# Fitting a nanobody to a Leptospira ASCH domain protein

We start with a nanobody that has no reliably predicted way of sitting on its target, an ASCH domain-containing protein from Leptospira. Every structure and binding outcome here is a computed prediction, and none is measured in the laboratory.

Target: MILSFRKYIQYLGPTSFKEKILAGEKIHSIRRDEKDRWRSGRKIQMAYGVRTKYYECFASPLCSGAEKIKIKWTGRDYKLPLGSIPEIFIEGKKLSYEECEELSQNDGFESFSDFCIYFDHDFEGKIIHWTEKRYSK

Starting nanobody: DVQLVESGGGLVQAGGSLRLSCAASGFTNPSGSMYWGRQAPGKGREWVSGIRGRSSFTYYADSVKGRFTISRDNAKNTLYLQMNNLKPEDTALYYCARNRSRFEALFYWGQGTQVTVSS

Co-folded model of the target and the binder:
């Protein structure tokens, strides 16, 4: 299955996701997966420029599993981050702030603040893994 | 005693220029990512520009590309926004922001500096 990656995120600039994946710094990706299509043994075709002339498949690891993730914004003004941060749940377990920073860096963001610039809304999906790292036990 | 203090706002004619400054103090990491945001009357806040601490990459909102330039002086711990060819739609309260590593809030924000562009 193809997993497409952005080269650029509004407000954050170049992602360097390919370089971070190849360096072992980005070790998972967070996606909607309502039909539970991502599971252990599924081949991940990691690509830029899907359905364009700039298409590049740059890695093909196996999916090592998926964990459910929920992002819940409790503040009323997501674009005014004063005093408002989201709650993150992995397999129903609420993460600490330190765990949110770890999750964000493992997903290829420089910080939890950058992660929240991208995930600026309520979200429910999967952490798609290609390493042995897990947040739940 | 963490502070972000914006300055350089004012009233300017359309087509004119202003340079905003944001003095940062009390941060343990002087090279953290910094941002400019703005809020026009009766509208929500929007991001205008940012400069990333580790990579020196910059970004701009589409509405300001080619007219605004973000820069910083790490020795002075100061962020700048050069605003050229100003338009009435650039009228807003401009905020400086900086990310945190250990606090409950995602960003520190300054009080803002007003920019008013007359036609």

Residues are numbered sequentially along each chain, without an antibody scheme. Each round mutates the current lead, the best design so far.

## Round 1

Problem: What happens when the nanobody takes Y59W in CDR2 and L106E in CDR3?

Solution: It ranks worse, so the starting design stays. Neither version docks convincingly, leaving no contacts to explain the result.

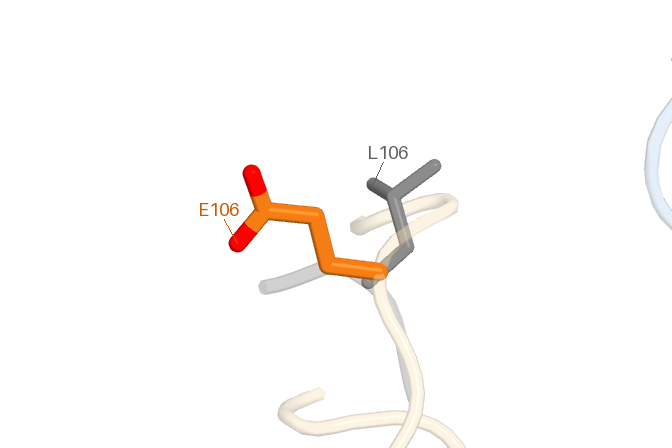
L106E, with the old binder laid onto the new pose and no target residue near enough to draw; close-ups show old side chains gray, new ones orange and target residues blue. Each close-up shows one of several predicted models, with close polar atoms joined by dashes; the text follows the consensus of the predictions, so the two can differ.

## Round 2

Problem: How does F103P, a proline for a phenylalanine in CDR3, fare?

Solution: It ranks better and becomes the current lead. A credible pose appears, with Pro103 resting against the target's Tyr97. Proline restricts the backbone and may hold the loop in a shape that fits.

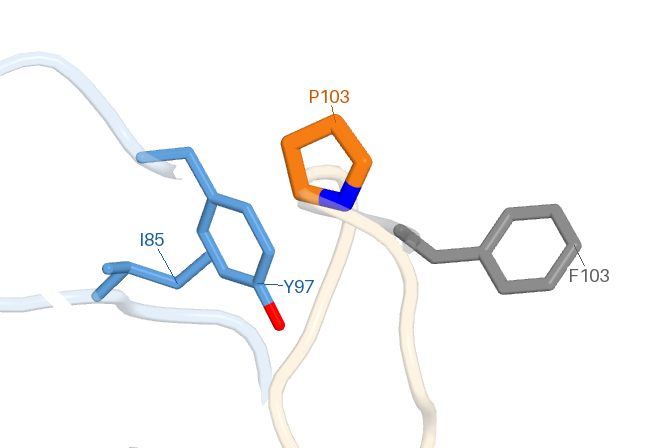
F103P, with target Ile85 and Tyr97.

## Round 3

Problem: What follows from R52L, which removes a charge from CDR2?

Solution: The design ranks lower. Arg52 forms salt bridges with target Glu110 and Asp114, lies against target Leu12 and hydrogen-bonds to its backbone. Leucine cannot supply those polar interactions, which may be why the pose becomes uncertain.

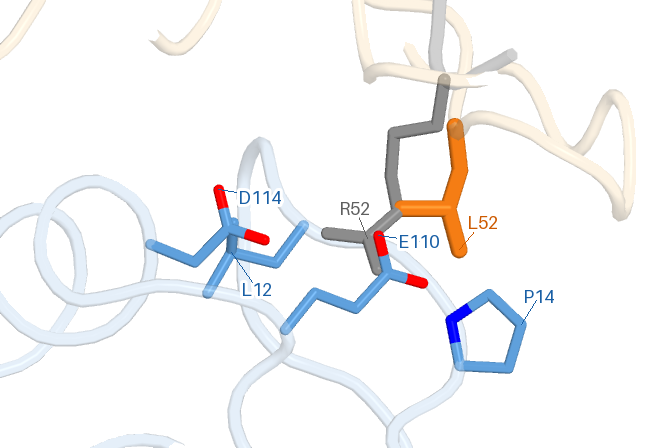
R52L, with target Leu12, Pro14, Glu110 and Asp114.

## Round 4

Problem: And proline at the same position, R52P?

Solution: This ranks far worse, with no dependable pose. Proline also gives up the salt bridges, and may distort CDR2 besides.

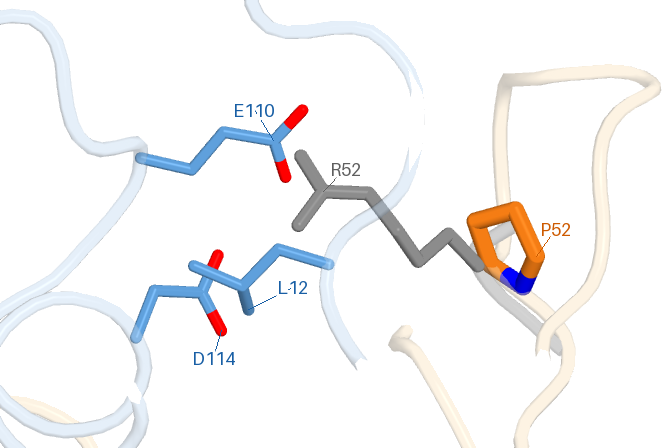
R52P laid onto the earlier design's pose, with target Leu12, Glu110 and Asp114.

## Round 5

Problem: E104Y trades an acid for an aromatic ring in CDR3. Which way does the ranking go?

Solution: The variant ranks worse. Glu104 only grazes target Ile85, yet with tyrosine the docking is unresolved. So faint a contact does not explain the loss.

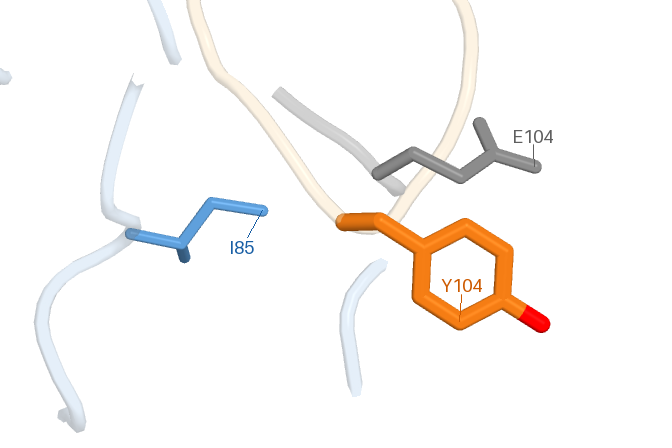
E104Y beside target Ile85.

## Round 6

Problem: What does N99D do, turning a CDR3 amide into an acid?

Solution: It ranks about the same and is not kept. Asn99 brushes target Ser111 and Ser113, while Asp99 sits near the like charge of target Asp114. Elsewhere, Arg52 loses its hydrogen bond to target Leu12, but Tyr59 gains one to the backbone of target Tyr11 and Ala105 meets target Gly83. These shifts may cancel.

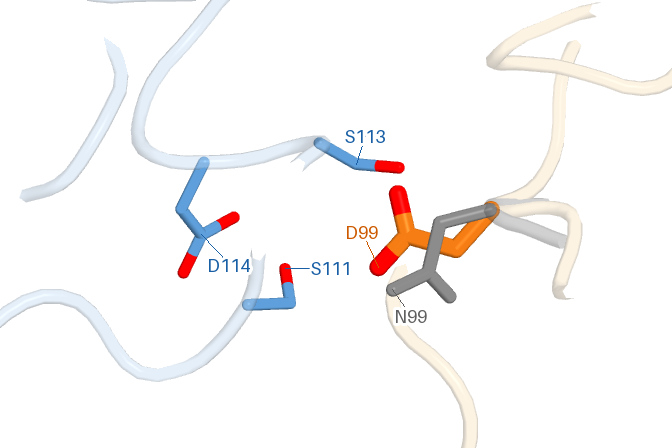
N99D, with target Ser111, Ser113 and Asp114.

## Round 7

Problem: Where does F57Q, a polar side chain for a ring in CDR2, land?

Solution: It ranks below the current lead. Phe57 lies against target Gly13 and Pro14, and with glutamine no clear pose remains. A flat ring probably suits this stretch of loop better than a flexible amide.

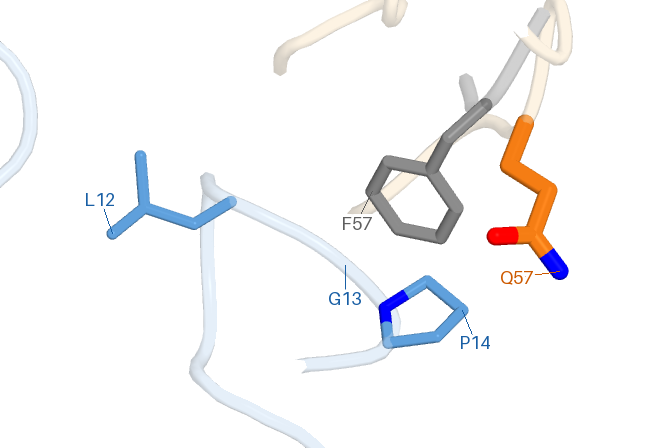
F57Q, with target Leu12, Gly13 and Pro14.

## Round 8

Problem: L106W enlarges a hydrophobic side chain in CDR3. What do you expect?

Solution: The design ranks far lower. Leu106 nestles among target Ile85, Phe112, Ser113 and Cys116. Tryptophan is plausibly too bulky for that space, and the nanobody can no longer be placed reliably.

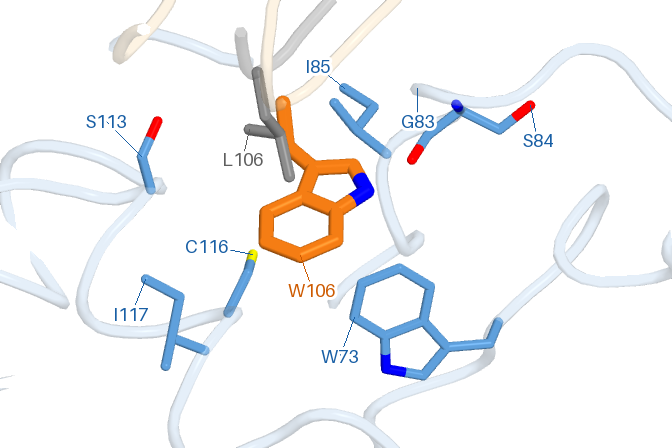
L106W, with target Trp73, Gly83, Ser84, Ile85, Ser113, Cys116 and Ile117.

## Round 9

Problem: What if N99D comes together with R54K in CDR2?

Solution: The pair ranks about level, so the lead is unchanged. Lys54 drops arginine's faint contact with target Glu110. Asp99 hydrogen-bonds to target Ser113, which asparagine only brushes. The backbone of Arg45 gains a hydrogen bond to target Asp77, while Arg52 loses its own to target Leu12.

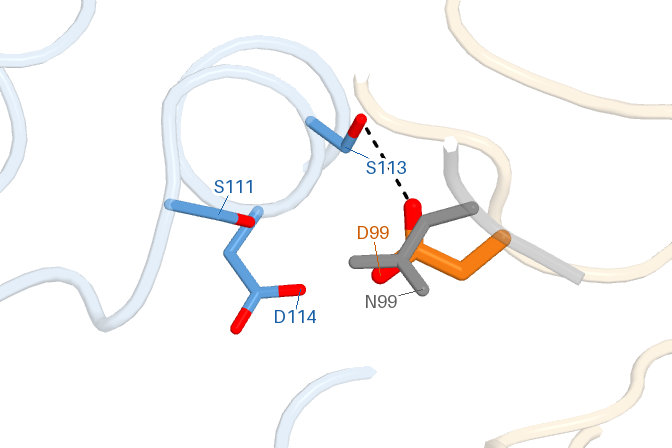
N99D, with target Ser111, Ser113 and Asp114.

## Round 10

Problem: How do the hydrophobic mutations R52I in CDR2 and A105W in CDR3 fare together?

Solution: They rank far worse, and the pose is lost. Isoleucine cannot replace arginine's salt bridges, and tryptophan adds bulk where Ala105 just reaches target Ile85. Either or both could be responsible.

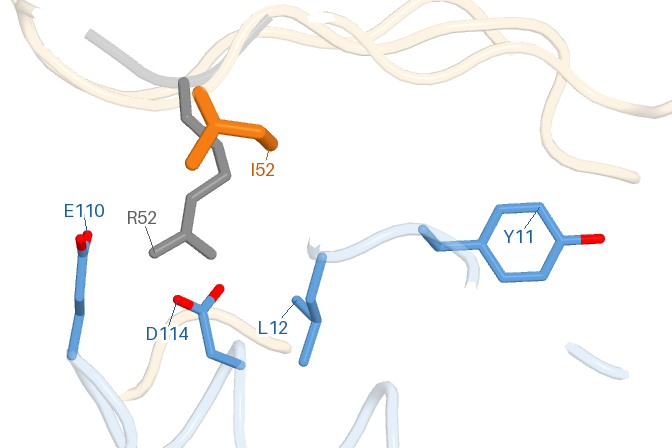
R52I laid onto the earlier design's pose, with target Tyr11, Leu12, Glu110 and Asp114.

## Round 11

Problem: What about making CDR3 more polar, with L106D and F107Y?

Solution: This variant ranks far lower and has no settled pose. Aspartate brings a charge to Leu106's largely nonpolar site, and tyrosine adds a hydroxyl where Phe107 meets target Ile117. Burying a charge is probably costly, though the mutations are not separated here.

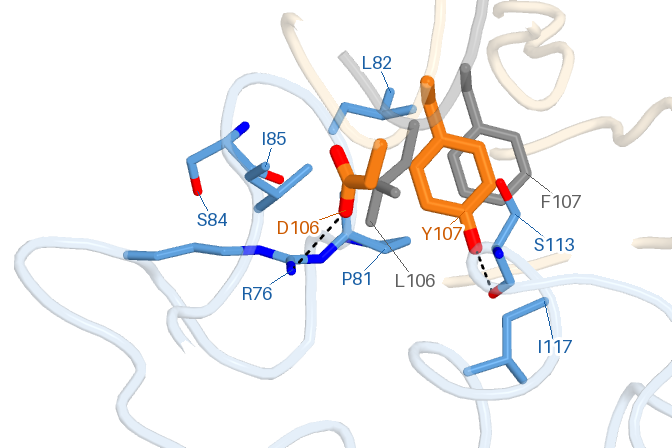
L106D and F107Y, with target Arg76, Pro81, Leu82, Ser84, Ile85, Ser113 and Ile117.

## Round 12

Problem: Take R52V in CDR2 with E104M in CDR3. What results?

Solution: The combination ranks worse. Val52 still contacts target Leu12, but the hydrogen bond and salt bridges are gone. Met104 skims target Gly83 and Ile85, adding little to glutamate's light touch. Nonpolar contact alone seems insufficient at position 52, although E104M may share the blame.

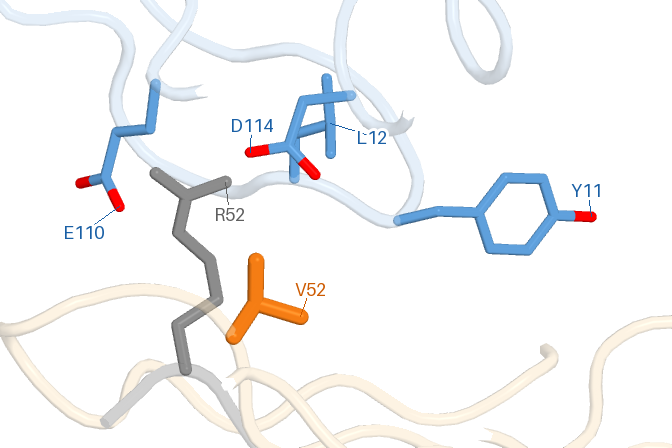
R52V, with target Tyr11, Leu12, Glu110 and Asp114.

## Round 13

Problem: What happens when L106G removes this CDR3 side chain altogether?

Solution: It ranks far worse, with no trustworthy docking. Glycine presumably leaves leucine's space beside target Ile85 and Phe112 empty, and may loosen the loop.

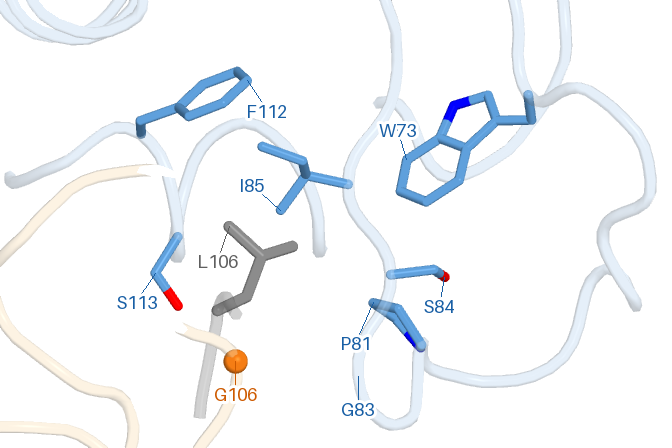
L106G, with target Trp73, Pro81, Gly83, Ser84, Ile85, Phe112 and Ser113.

## Round 14

Problem: How does the design respond to Y35F in CDR1 plus P103V in CDR3?

Solution: It ranks far lower. In the lead, Tyr35 leans on target Ile117 and Pro103 on target Tyr97; the variant has no definite pose. The missing hydroxyl, a freer backbone or both may account for it.

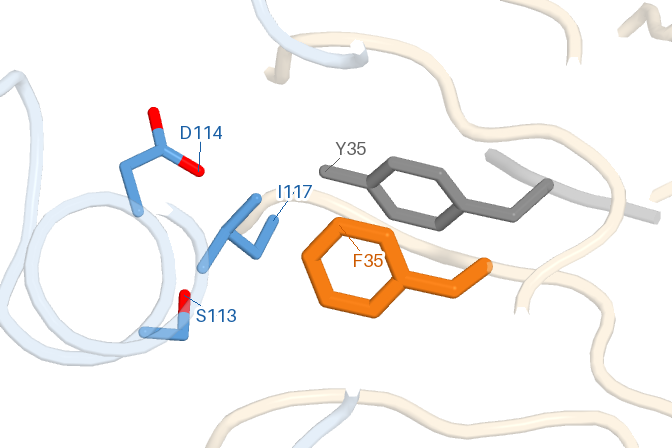
Y35F, with target Ser113, Asp114 and Ile117.

## Round 15

Problem: R102D reverses a charge in CDR3. What is your guess?

Solution: It ranks far better and joins F103P in the current lead. Arg102 only grazes target Tyr97, whereas Asp102 hydrogen-bonds to it through its own backbone. Asn99 also gains a hydrogen bond to target Ser113, and Leu106 reaches target Trp73. Since the acid forms no salt bridge, the benefit may come from how the whole loop settles.

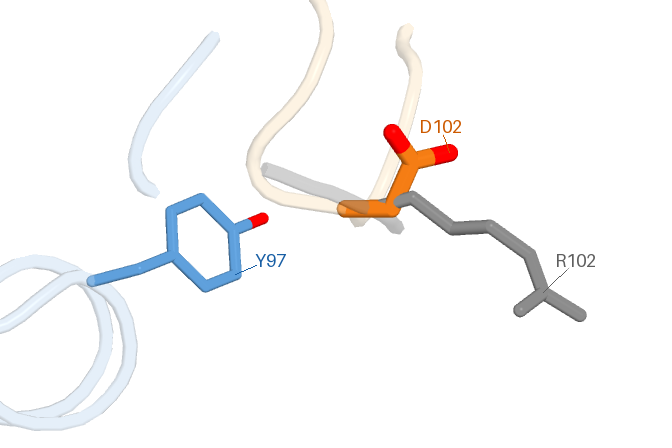
R102D beside target Tyr97.

## Round 16

Problem: On this lead, what does L106K in CDR3 do?

Solution: The design ranks far worse and its placement becomes doubtful. Lysine's charged tip is probably ill suited to leucine's site among target Trp73, Ile85, Phe112, Ser113 and Cys116.

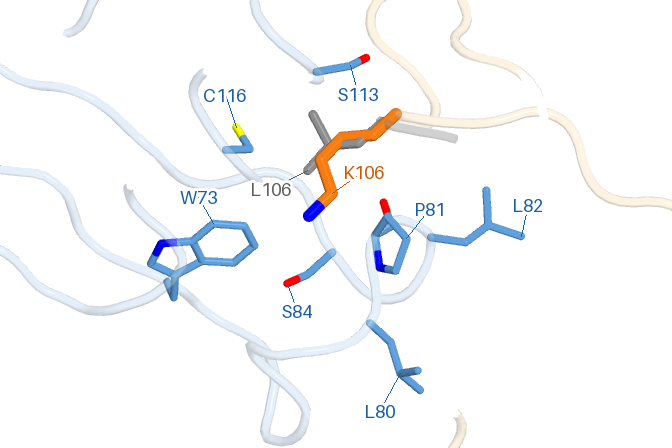
L106K, with target Trp73, Leu80, Pro81, Leu82, Ser84, Ser113 and Cys116.

## Round 17

Problem: Where do S33N in CDR1 and F57Y in CDR2 leave us?

Solution: Together they rank higher, and both are carried forward. Ser33 has no lasting contact, while the longer Asn33 hydrogen-bonds to target Glu110. Tyr57 covers target Gly13 and Pro14, where Phe57 in the preceding lead meets only Pro14. Neither mutation can be credited alone.

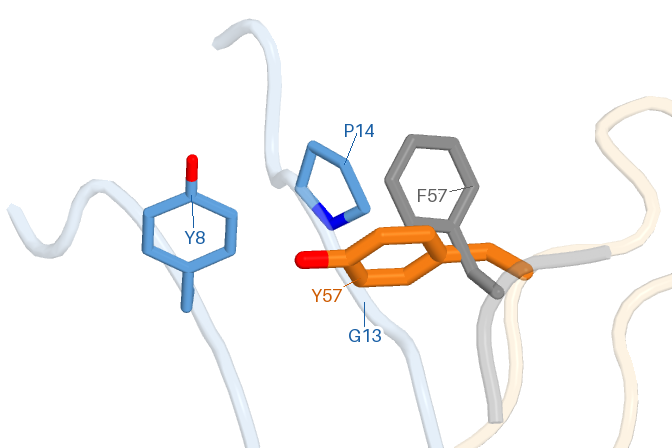
F57Y, with target Tyr8, Gly13 and Pro14.

## Round 18

Problem: How does L106Y, an aromatic ring with a hydroxyl in CDR3, compare?

Solution: It ranks far below the current lead. Leu106 now contacts target Trp73, Pro81, Ile85, Phe112, Ser113 and Cys116. With tyrosine no convincing pose is found, suggesting that its long, rigid ring does not fit.

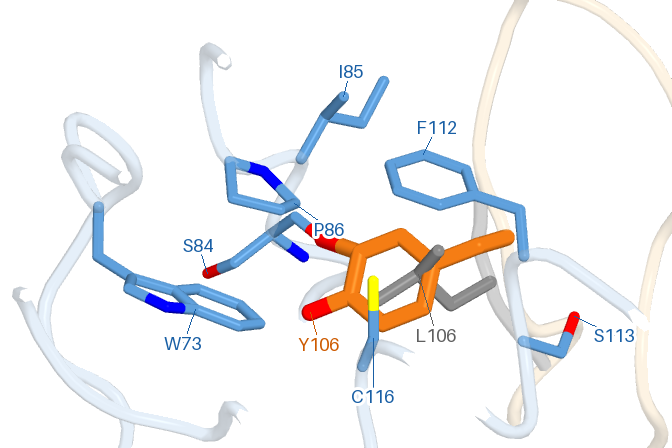
L106Y, with target Trp73, Ser84, Ile85, Pro86, Phe112, Ser113 and Cys116.

## What the target asks of a binder

The best design comes from round 17 and carries S33N, F57Y, R102D and F103P. It ranks far better than the start, and its interface is predicted with confidence.

Final nanobody: DVQLVESGGGLVQAGGSLRLSCAASGFTNPSGNMYWGRQAPGKGREWVSGIRGRSSYTYYADSVKGRFTISRDNAKNTLYLQMNNLKPEDTALYYCARNRSDPEALFYWGQGTQVTVSS

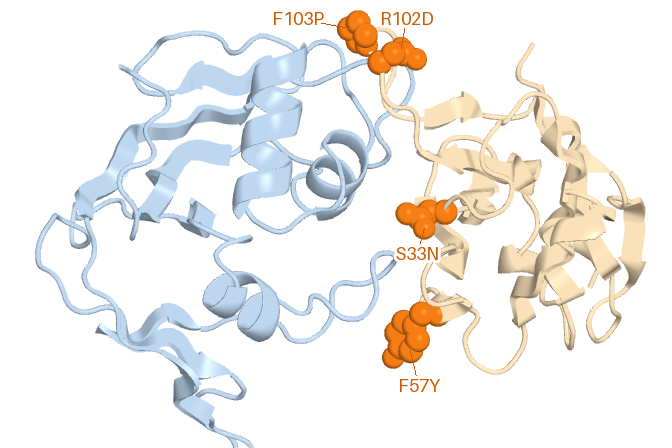
The whole final complex, with the target pale blue, the binder pale orange and side chains that differ from the start as orange spheres.

The predictions favor a medium-sized hydrophobic side chain at binder position 106, where leucine sits among target Trp73, Ile85 and Phe112. They also favor a positive charge at 52, where arginine pairs with target Glu110 and Asp114. The binder's Asn33, Tyr35 and Asn99 add hydrogen bonds to that acidic patch.

Beside target Tyr97, the binder's Asp102 and Pro103 each improve the ranking as single mutations, perhaps by shaping CDR3. An aromatic ring at 57 suits target Gly13 and Pro14. The modelled interface also includes Tyr59 along that target loop, Phe107 on target Ile117, and framework Arg45, Trp47 and Trp109 on target Leu80, though none of these is tested alone.

The predictions disfavor a large ring, a charge or glycine at 106, a nonpolar replacement at 52, glutamine at 57 and tyrosine at 104.